Designing a nanobody against 2-iminobutanoate/2-iminopropanoate deaminase

Our target was 2-iminobutanoate/2-iminopropanoate deaminase from Alphaproteobacteria.

The target sequence was: MFGVRSLEEGQPMKIVKSPAVNVPISAAIETGDLVFLSGQIAFREGKIAGETVAEQTEVVIDALEGVLAELGLTLDNVVKTSVWLTDASLFGEFNGVYAERFKAPCPARSTVISGLALPGALVEIDAIASRTSQRG

The starting nanobody, numbered sequentially along its chain, was: EVQLVESGGGLVQAGGSLRLSCVASGIIIDNRLMAWYRQPPGNERDWVATIVRDLIFLADSVKGRFTVSRDNAKNTLYLQMNSLEPEDTATYYCWDRKQKIWGQGTLVTVSS

Every structure and binding outcome here came from prediction, and none was measured.

The first candidate carried D54->E in CDR2 and W95->R in CDR3. Our calculations indicated that the pair favored complex formation, compared with the starting nanobody. Binder position 54 made no lasting contact before or after. At position 95, tryptophan had rested against target A54, whereas arginine formed a salt bridge with target E55. That charge pairing made chemical sense, but neither substitution could be credited alone. This candidate became the parent, the best design so far and the base for further changes.

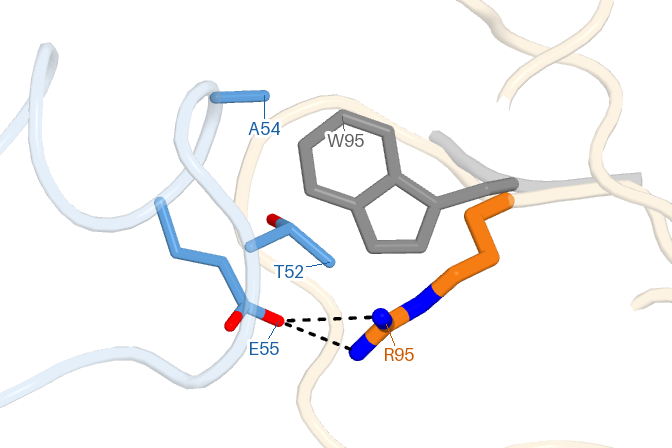
W95->R is shown near target T52, A54 and E55, with the old side chain gray, the new one orange and target residues blue. The close-ups each come from a single predicted structure, whose polar contacts are dashed; the text counts only contacts that most of the models share.

Next came R97->K in CDR3. With this substitution, predicted binding came out stronger than for the parent. Arginine had formed salt bridges with target E58 and E100, but also lay near the positive target R101. Lysine kept the bridges without that close approach, so the shorter side chain may have preserved attraction while easing repulsion. We carried it forward.

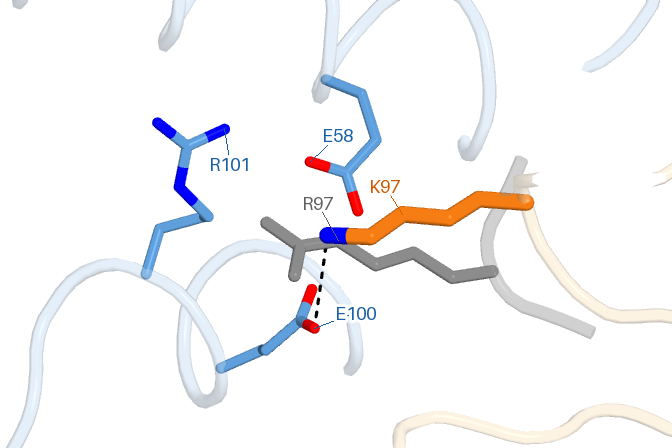
R97->K is shown with target E58, E100 and R101.

The following candidate combined R53->K and I56->T in CDR2. In the model, they seemed strongly unfavorable to binding when placed in the parent. Binder R53 had donated a hydrogen bond to the backbone of target A99, and lysine found no steady partner. Position 56 stayed off the target either way. The lost bond was the visible change, but an indirect effect of threonine on the loop was also possible. The parent was retained.

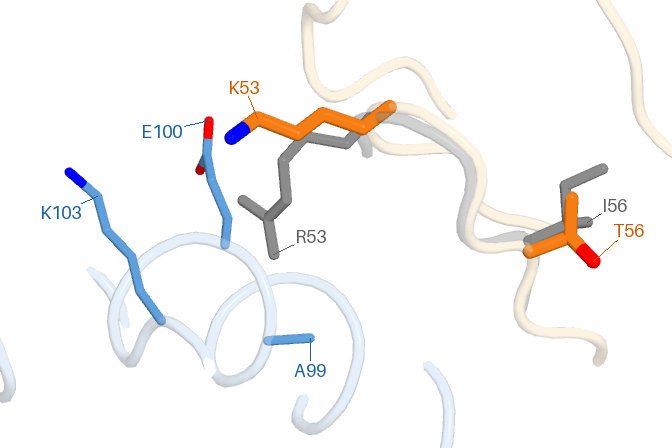
R53->K and I56->T are shown with target A99, E100 and K103.

Then came T50->D in CDR2 with K97->E in CDR3. With these in place, affinity was expected to fall sharply, and the parent stood. Binder T50 had only grazed target G96, while binder K97 had paired with target E58 and E100. No reliable bound arrangement emerged, so we could only infer that adding acids, one in place of that lysine, suited this acidic surface poorly.

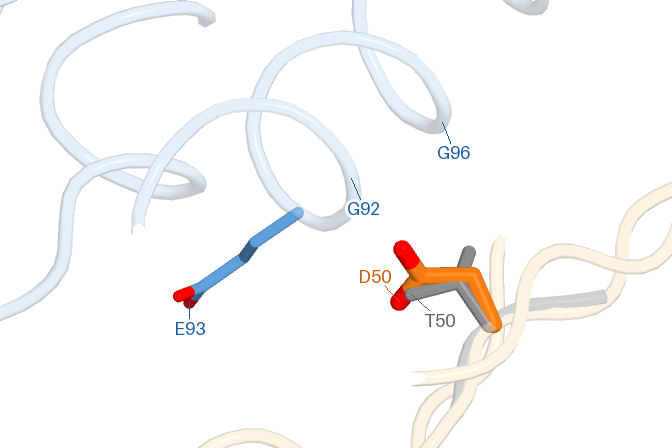
T50->D is overlaid on the parent's pose near target G92, E93 and G96.

Another candidate brought together R53->K in CDR2 and R95->W and Q99->S in CDR3. Carrying these, the binder was improved in predicted binding relative to the parent. The restored tryptophan traded the salt bridge to target E55 for packing against target A54 and E55, and binder K97 gained contact with target V97. Binder position 99 touched nothing consistently, and K53 again lacked the hydrogen bond to target A99, so that bond appeared dispensable here. Closer CDR3 packing may have helped, though no substitution was isolated. All three passed into the new parent.

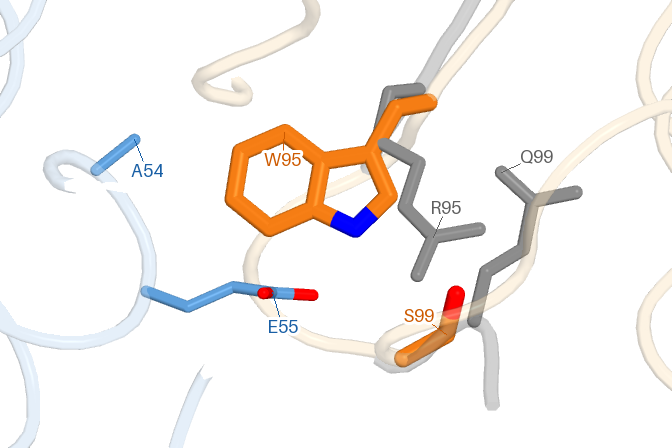
R95->W and Q99->S are shown with target A54 and E55.

We then saw L58->Y in CDR2 with K97->R and S99->A in CDR3. Our calculations indicated that this set strongly disfavored complex formation, and it was dropped. The candidate could not be placed on the target with confidence. Of the replaced residues, only K97 had engaged the target, through E58, V97 and E100. The earlier preference for lysine made arginine a suspect, without clearing the other substitutions.

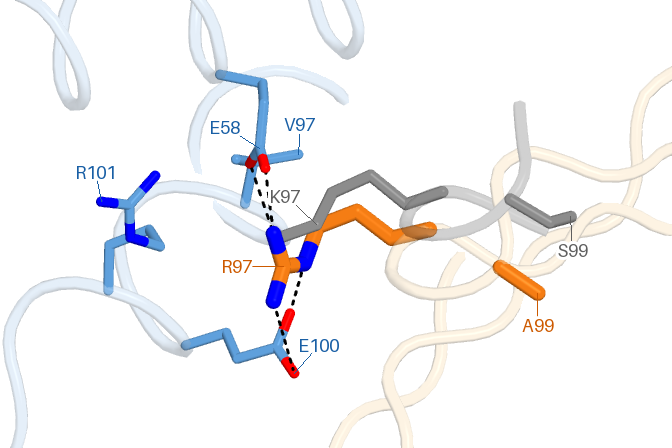
K97->R and S99->A are shown with target E58, V97, E100 and R101.

The next substitution was K97->H, alone in CDR3. With histidine, computed binding came out far weaker than for the parent, which we kept. The model settled on no dependable complex. Histidine is shorter than lysine and mostly uncharged at neutral pH, so it probably could not sustain the salt bridges to target E58 and E100.

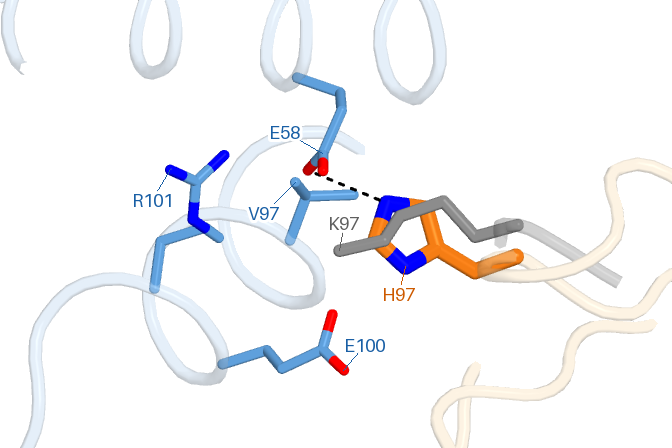
K97->H is shown with target E58, V97, E100 and R101.

After that, L55->A in CDR2 accompanied K97->R in CDR3. Placed in the parent, the pair seemed highly unfavorable to predicted binding and was set aside. Binder L55 had merely brushed target A99, whereas K97 had supplied the binder's salt bridges. The candidate's placement was too uncertain to reveal new contacts, and we could not divide the blame.

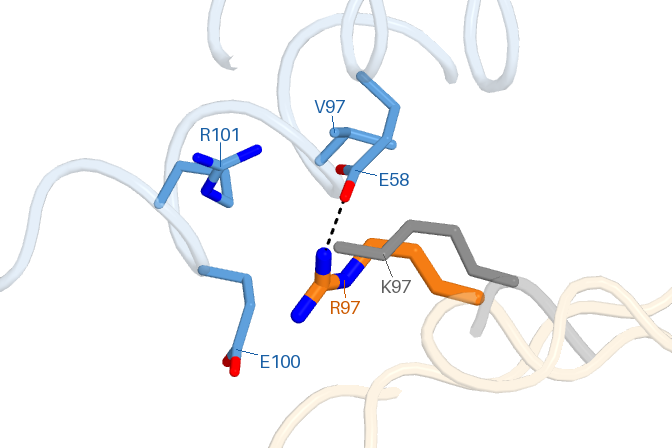
K97->R is shown beside target E58, V97, E100 and R101.

L33->I in CDR1 arrived together with F57->K in CDR2. Given these substitutions, affinity was predicted to drop steeply, and neither was kept. Binder L33 had lain against target V97 and E100, and binder F57 had covered target N95, G96 and A99. No trustworthy pose remained. Glycine and alanine leave a shallow patch on a helix that may suit a flat ring better than a charged chain, although isoleucine's different branching could also have mattered.

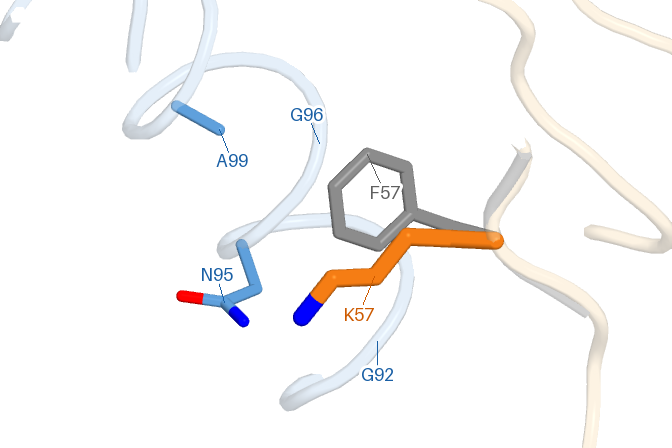
F57->K is overlaid on the parent's pose near target G92, N95, G96 and A99.

The next candidate had N31->E in CDR1 and K97->Y in CDR3. Carrying them, the binder was impaired in modelled binding, so the parent stayed. Position 31 remained clear of the target. Tyrosine lay against target E58, V97 and E100 but could form no salt bridge, while binder K100 picked one up with target E58. That substitute pairing and the ring's packing may have cushioned the loss.

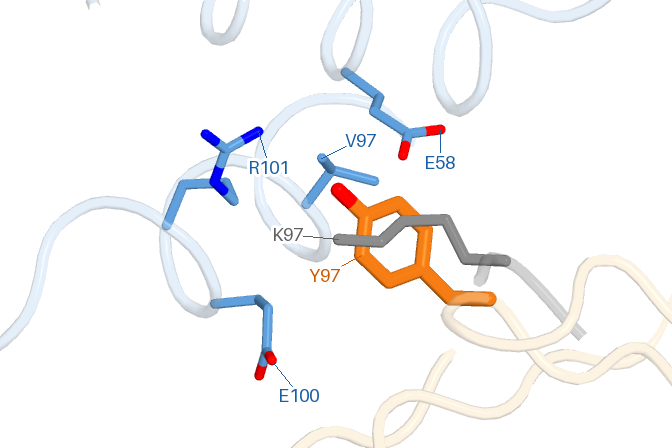
K97->Y is shown with target E58, V97, E100 and R101.

Then we had L33->W in CDR1 and F57->L in CDR2. Our calculations indicated that these heavily disfavored complex formation, and both were discarded. With no credible complex to inspect, the explanation was tentative. Tryptophan may have been too bulky for leucine's place beside target V97 and E100, and leucine may have covered the helix around target G96 less fully than phenylalanine.

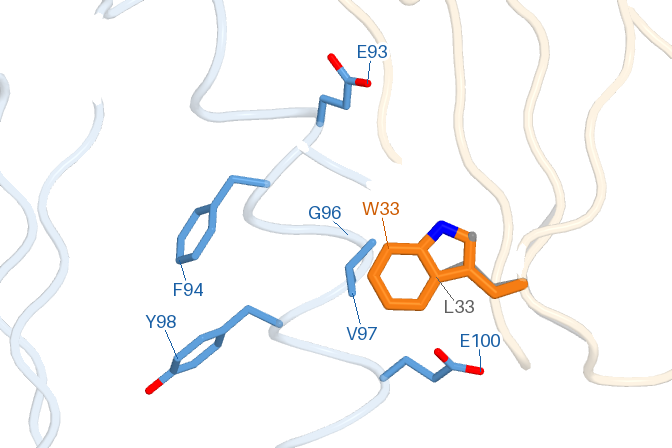
L33->W is overlaid on the parent's pose near target residues including G96, V97 and E100.

A triple substitution followed, with L55->Q and F57->I in CDR2 and K97->L in CDR3. With these, predicted binding came out much weaker than for the parent, which remained in place. Glutamine made no stable contact. Isoleucine met target G92 instead of N95, G96 and A99, and leucine kept the packing against target E58 and V97 without the salt bridges. Elsewhere, binder V52 lost target E100, and binder K53 approached the like charge of target K103. Binder W102 gained packing and a hydrogen bond with target E55, apparently too little to compensate.

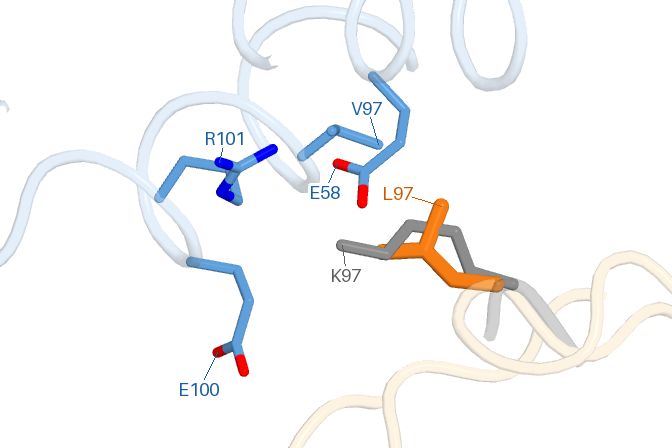
K97->L is shown with target E58, V97, E100 and R101.

Next, L33->F was made alone in CDR1. In the parent, it seemed very unfavorable to computed binding and was not retained. Phenylalanine kept leucine's contacts with target V97 and E100 and also reached target G96, but binder K97 lost its packing against target V97. The larger ring may have disturbed its neighbor, a reminder that touching more of the target need not mean fitting it better.

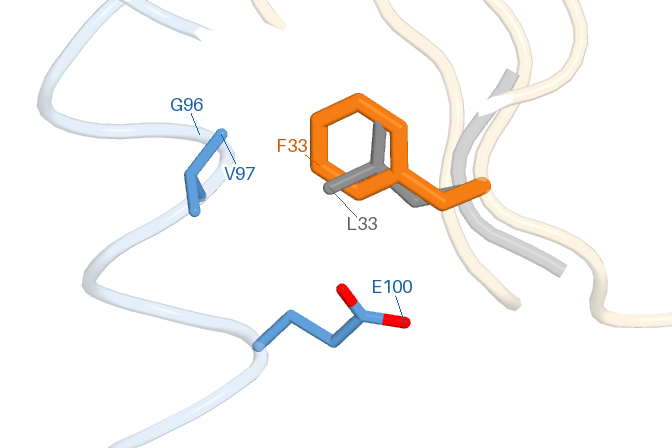
L33->F is shown with target G96, V97 and E100.

Another candidate joined L55->V and F57->L in CDR2 with W95->N in CDR3. With this combination, affinity was expected to decrease greatly, and we kept the parent. The prediction gave no convincing bound position. The binder had given up the ring over target N95, G96 and A99 and the ring against target A54 and E55, so lost aromatic packing was a plausible cause, though the individual effects were unresolved.

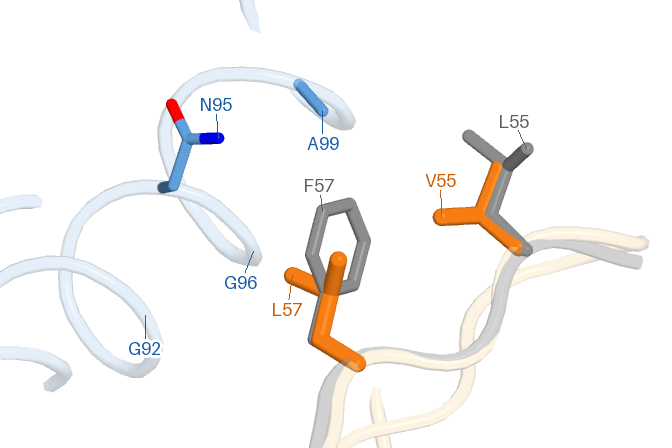
F57->L and L55->V are overlaid on the parent's pose near target G92, N95, G96 and A99.

V52->I in CDR2 then appeared with K97->R in CDR3. Carrying both, the binder was severely impaired in predicted binding, and the parent was unchanged. Binder V52 and K97 had each contacted target E100, so enlarging them together might have crowded that glutamate. The modelled complex was too uncertain to confirm this.

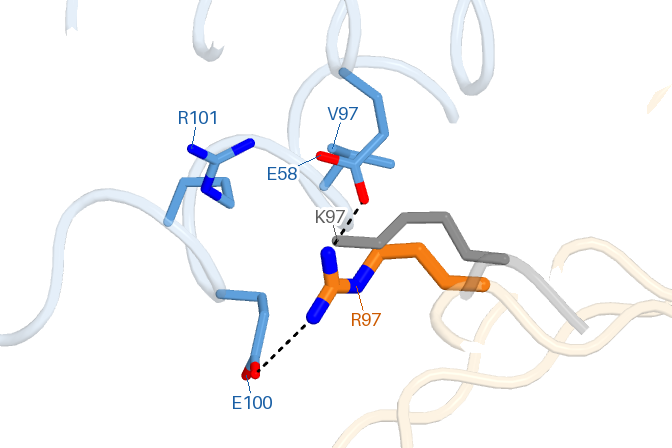
K97->R is shown near target E58, V97, E100 and R101.

The single substitution L55->D in CDR2 came next. Our calculations indicated that it was about neutral toward complex formation, and the parent kept its leucine. The glancing contact with target A99 disappeared, and aspartate made no steady contact of its own. This position probably lay far enough toward the edge to tolerate even a negative charge.

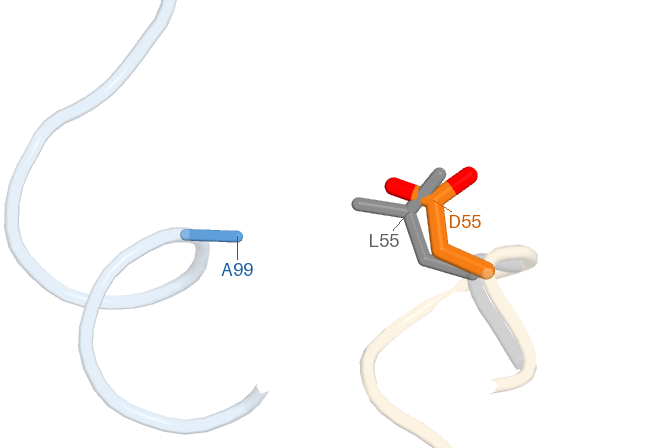
L55->D is shown with target A99.

Then came W95->F in CDR3. With the smaller ring, modelled binding came out far weaker than for the parent, so tryptophan stayed. Phenylalanine no longer held against target A54 and E55. Binder framework residue Y37 also lost target T52, and binder K97 lost target V97, suggesting that tryptophan's size helped seat the surrounding interface.

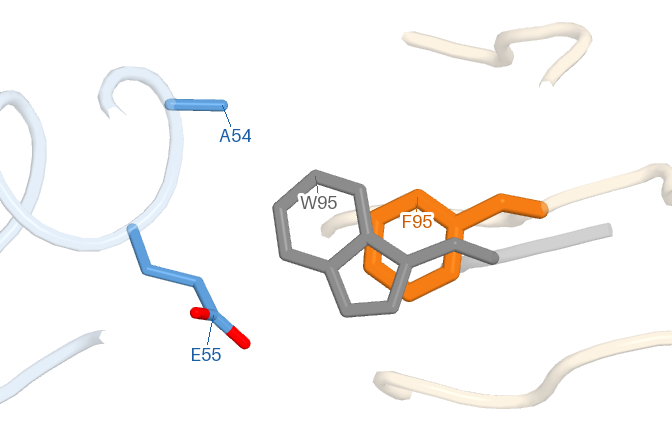
W95->F is shown with target A54 and E55.

Another candidate carried L33->K in CDR1. Placed in the parent, it seemed deeply unfavorable to predicted binding and was not adopted. No well-defined complex was obtained. Although target E100 offered an opposite charge nearby, lysine presumably could not replace leucine's compact, nonpolar fit against target V97.

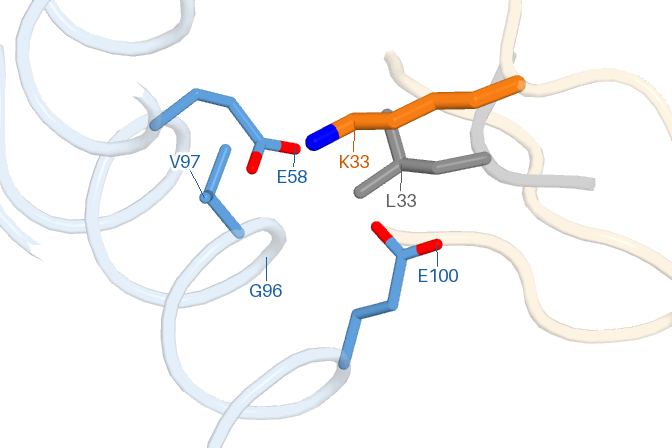
L33->K is shown with target E58, G96, V97 and E100.

The best design overall was the fifth candidate, predicted to bind far better than the starting nanobody and modelled with a confident interface. Its net substitutions were R53->K, D54->E, R97->K and Q99->S, with position 95 back at tryptophan. Only R97->K had been tested alone. The other three residues made no steady target contact, so the contacts did not explain any contribution from them.

Its sequence was: EVQLVESGGGLVQAGGSLRLSCVASGIIIDNRLMAWYRQPPGNERDWVATIVKELIFLADSVKGRFTVSRDNAKNTLYLQMNSLEPEDTATYYCWDKKSKIWGQGTLVTVSS

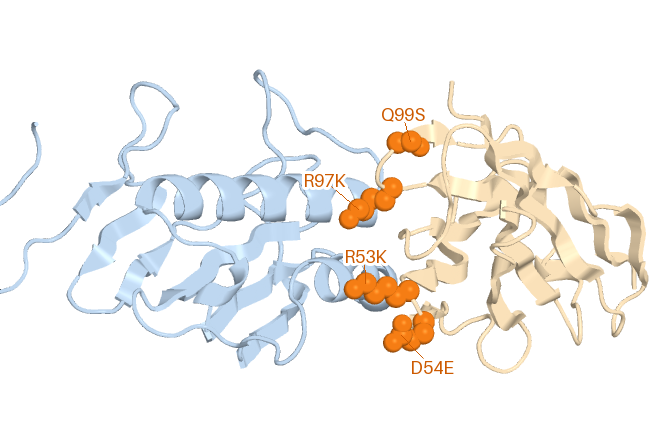
The final complex is shown with the target pale blue, the binder pale orange and the side chains that differ from the start as orange spheres.

So what did this target want from a binder? On its largely helical, glutamate-rich surface, the predictions favored a well-placed positive charge amid closely fitted packing. Lysine at binder position 97 bridged target E58 and E100 while avoiding R101. Tryptophan at binder position 95 covered target A54 and E55, and leucine at position 33 fitted against target V97 and E100. Phenylalanine at position 57 lay across target N95, G96 and A99, and valine at position 52 met target E100, though these were only changed in combinations. The binder's framework also took part, with Y37 against target T52 and hydrogen-bonded to E93, W47 against target G92 and E93, and W102 against target T52, but none of these was varied.

The predictions argued against a larger or charged residue at binder position 33, a smaller ring at 95, and a neutral or acidic residue at 97, where even arginine did less well than lysine. Less directly, they argued against losing the ring at 57. Peripheral position 55 tolerated aspartate, but in the core they favored keeping the exact size and shape, since even conservative substitutions could carry a large predicted cost.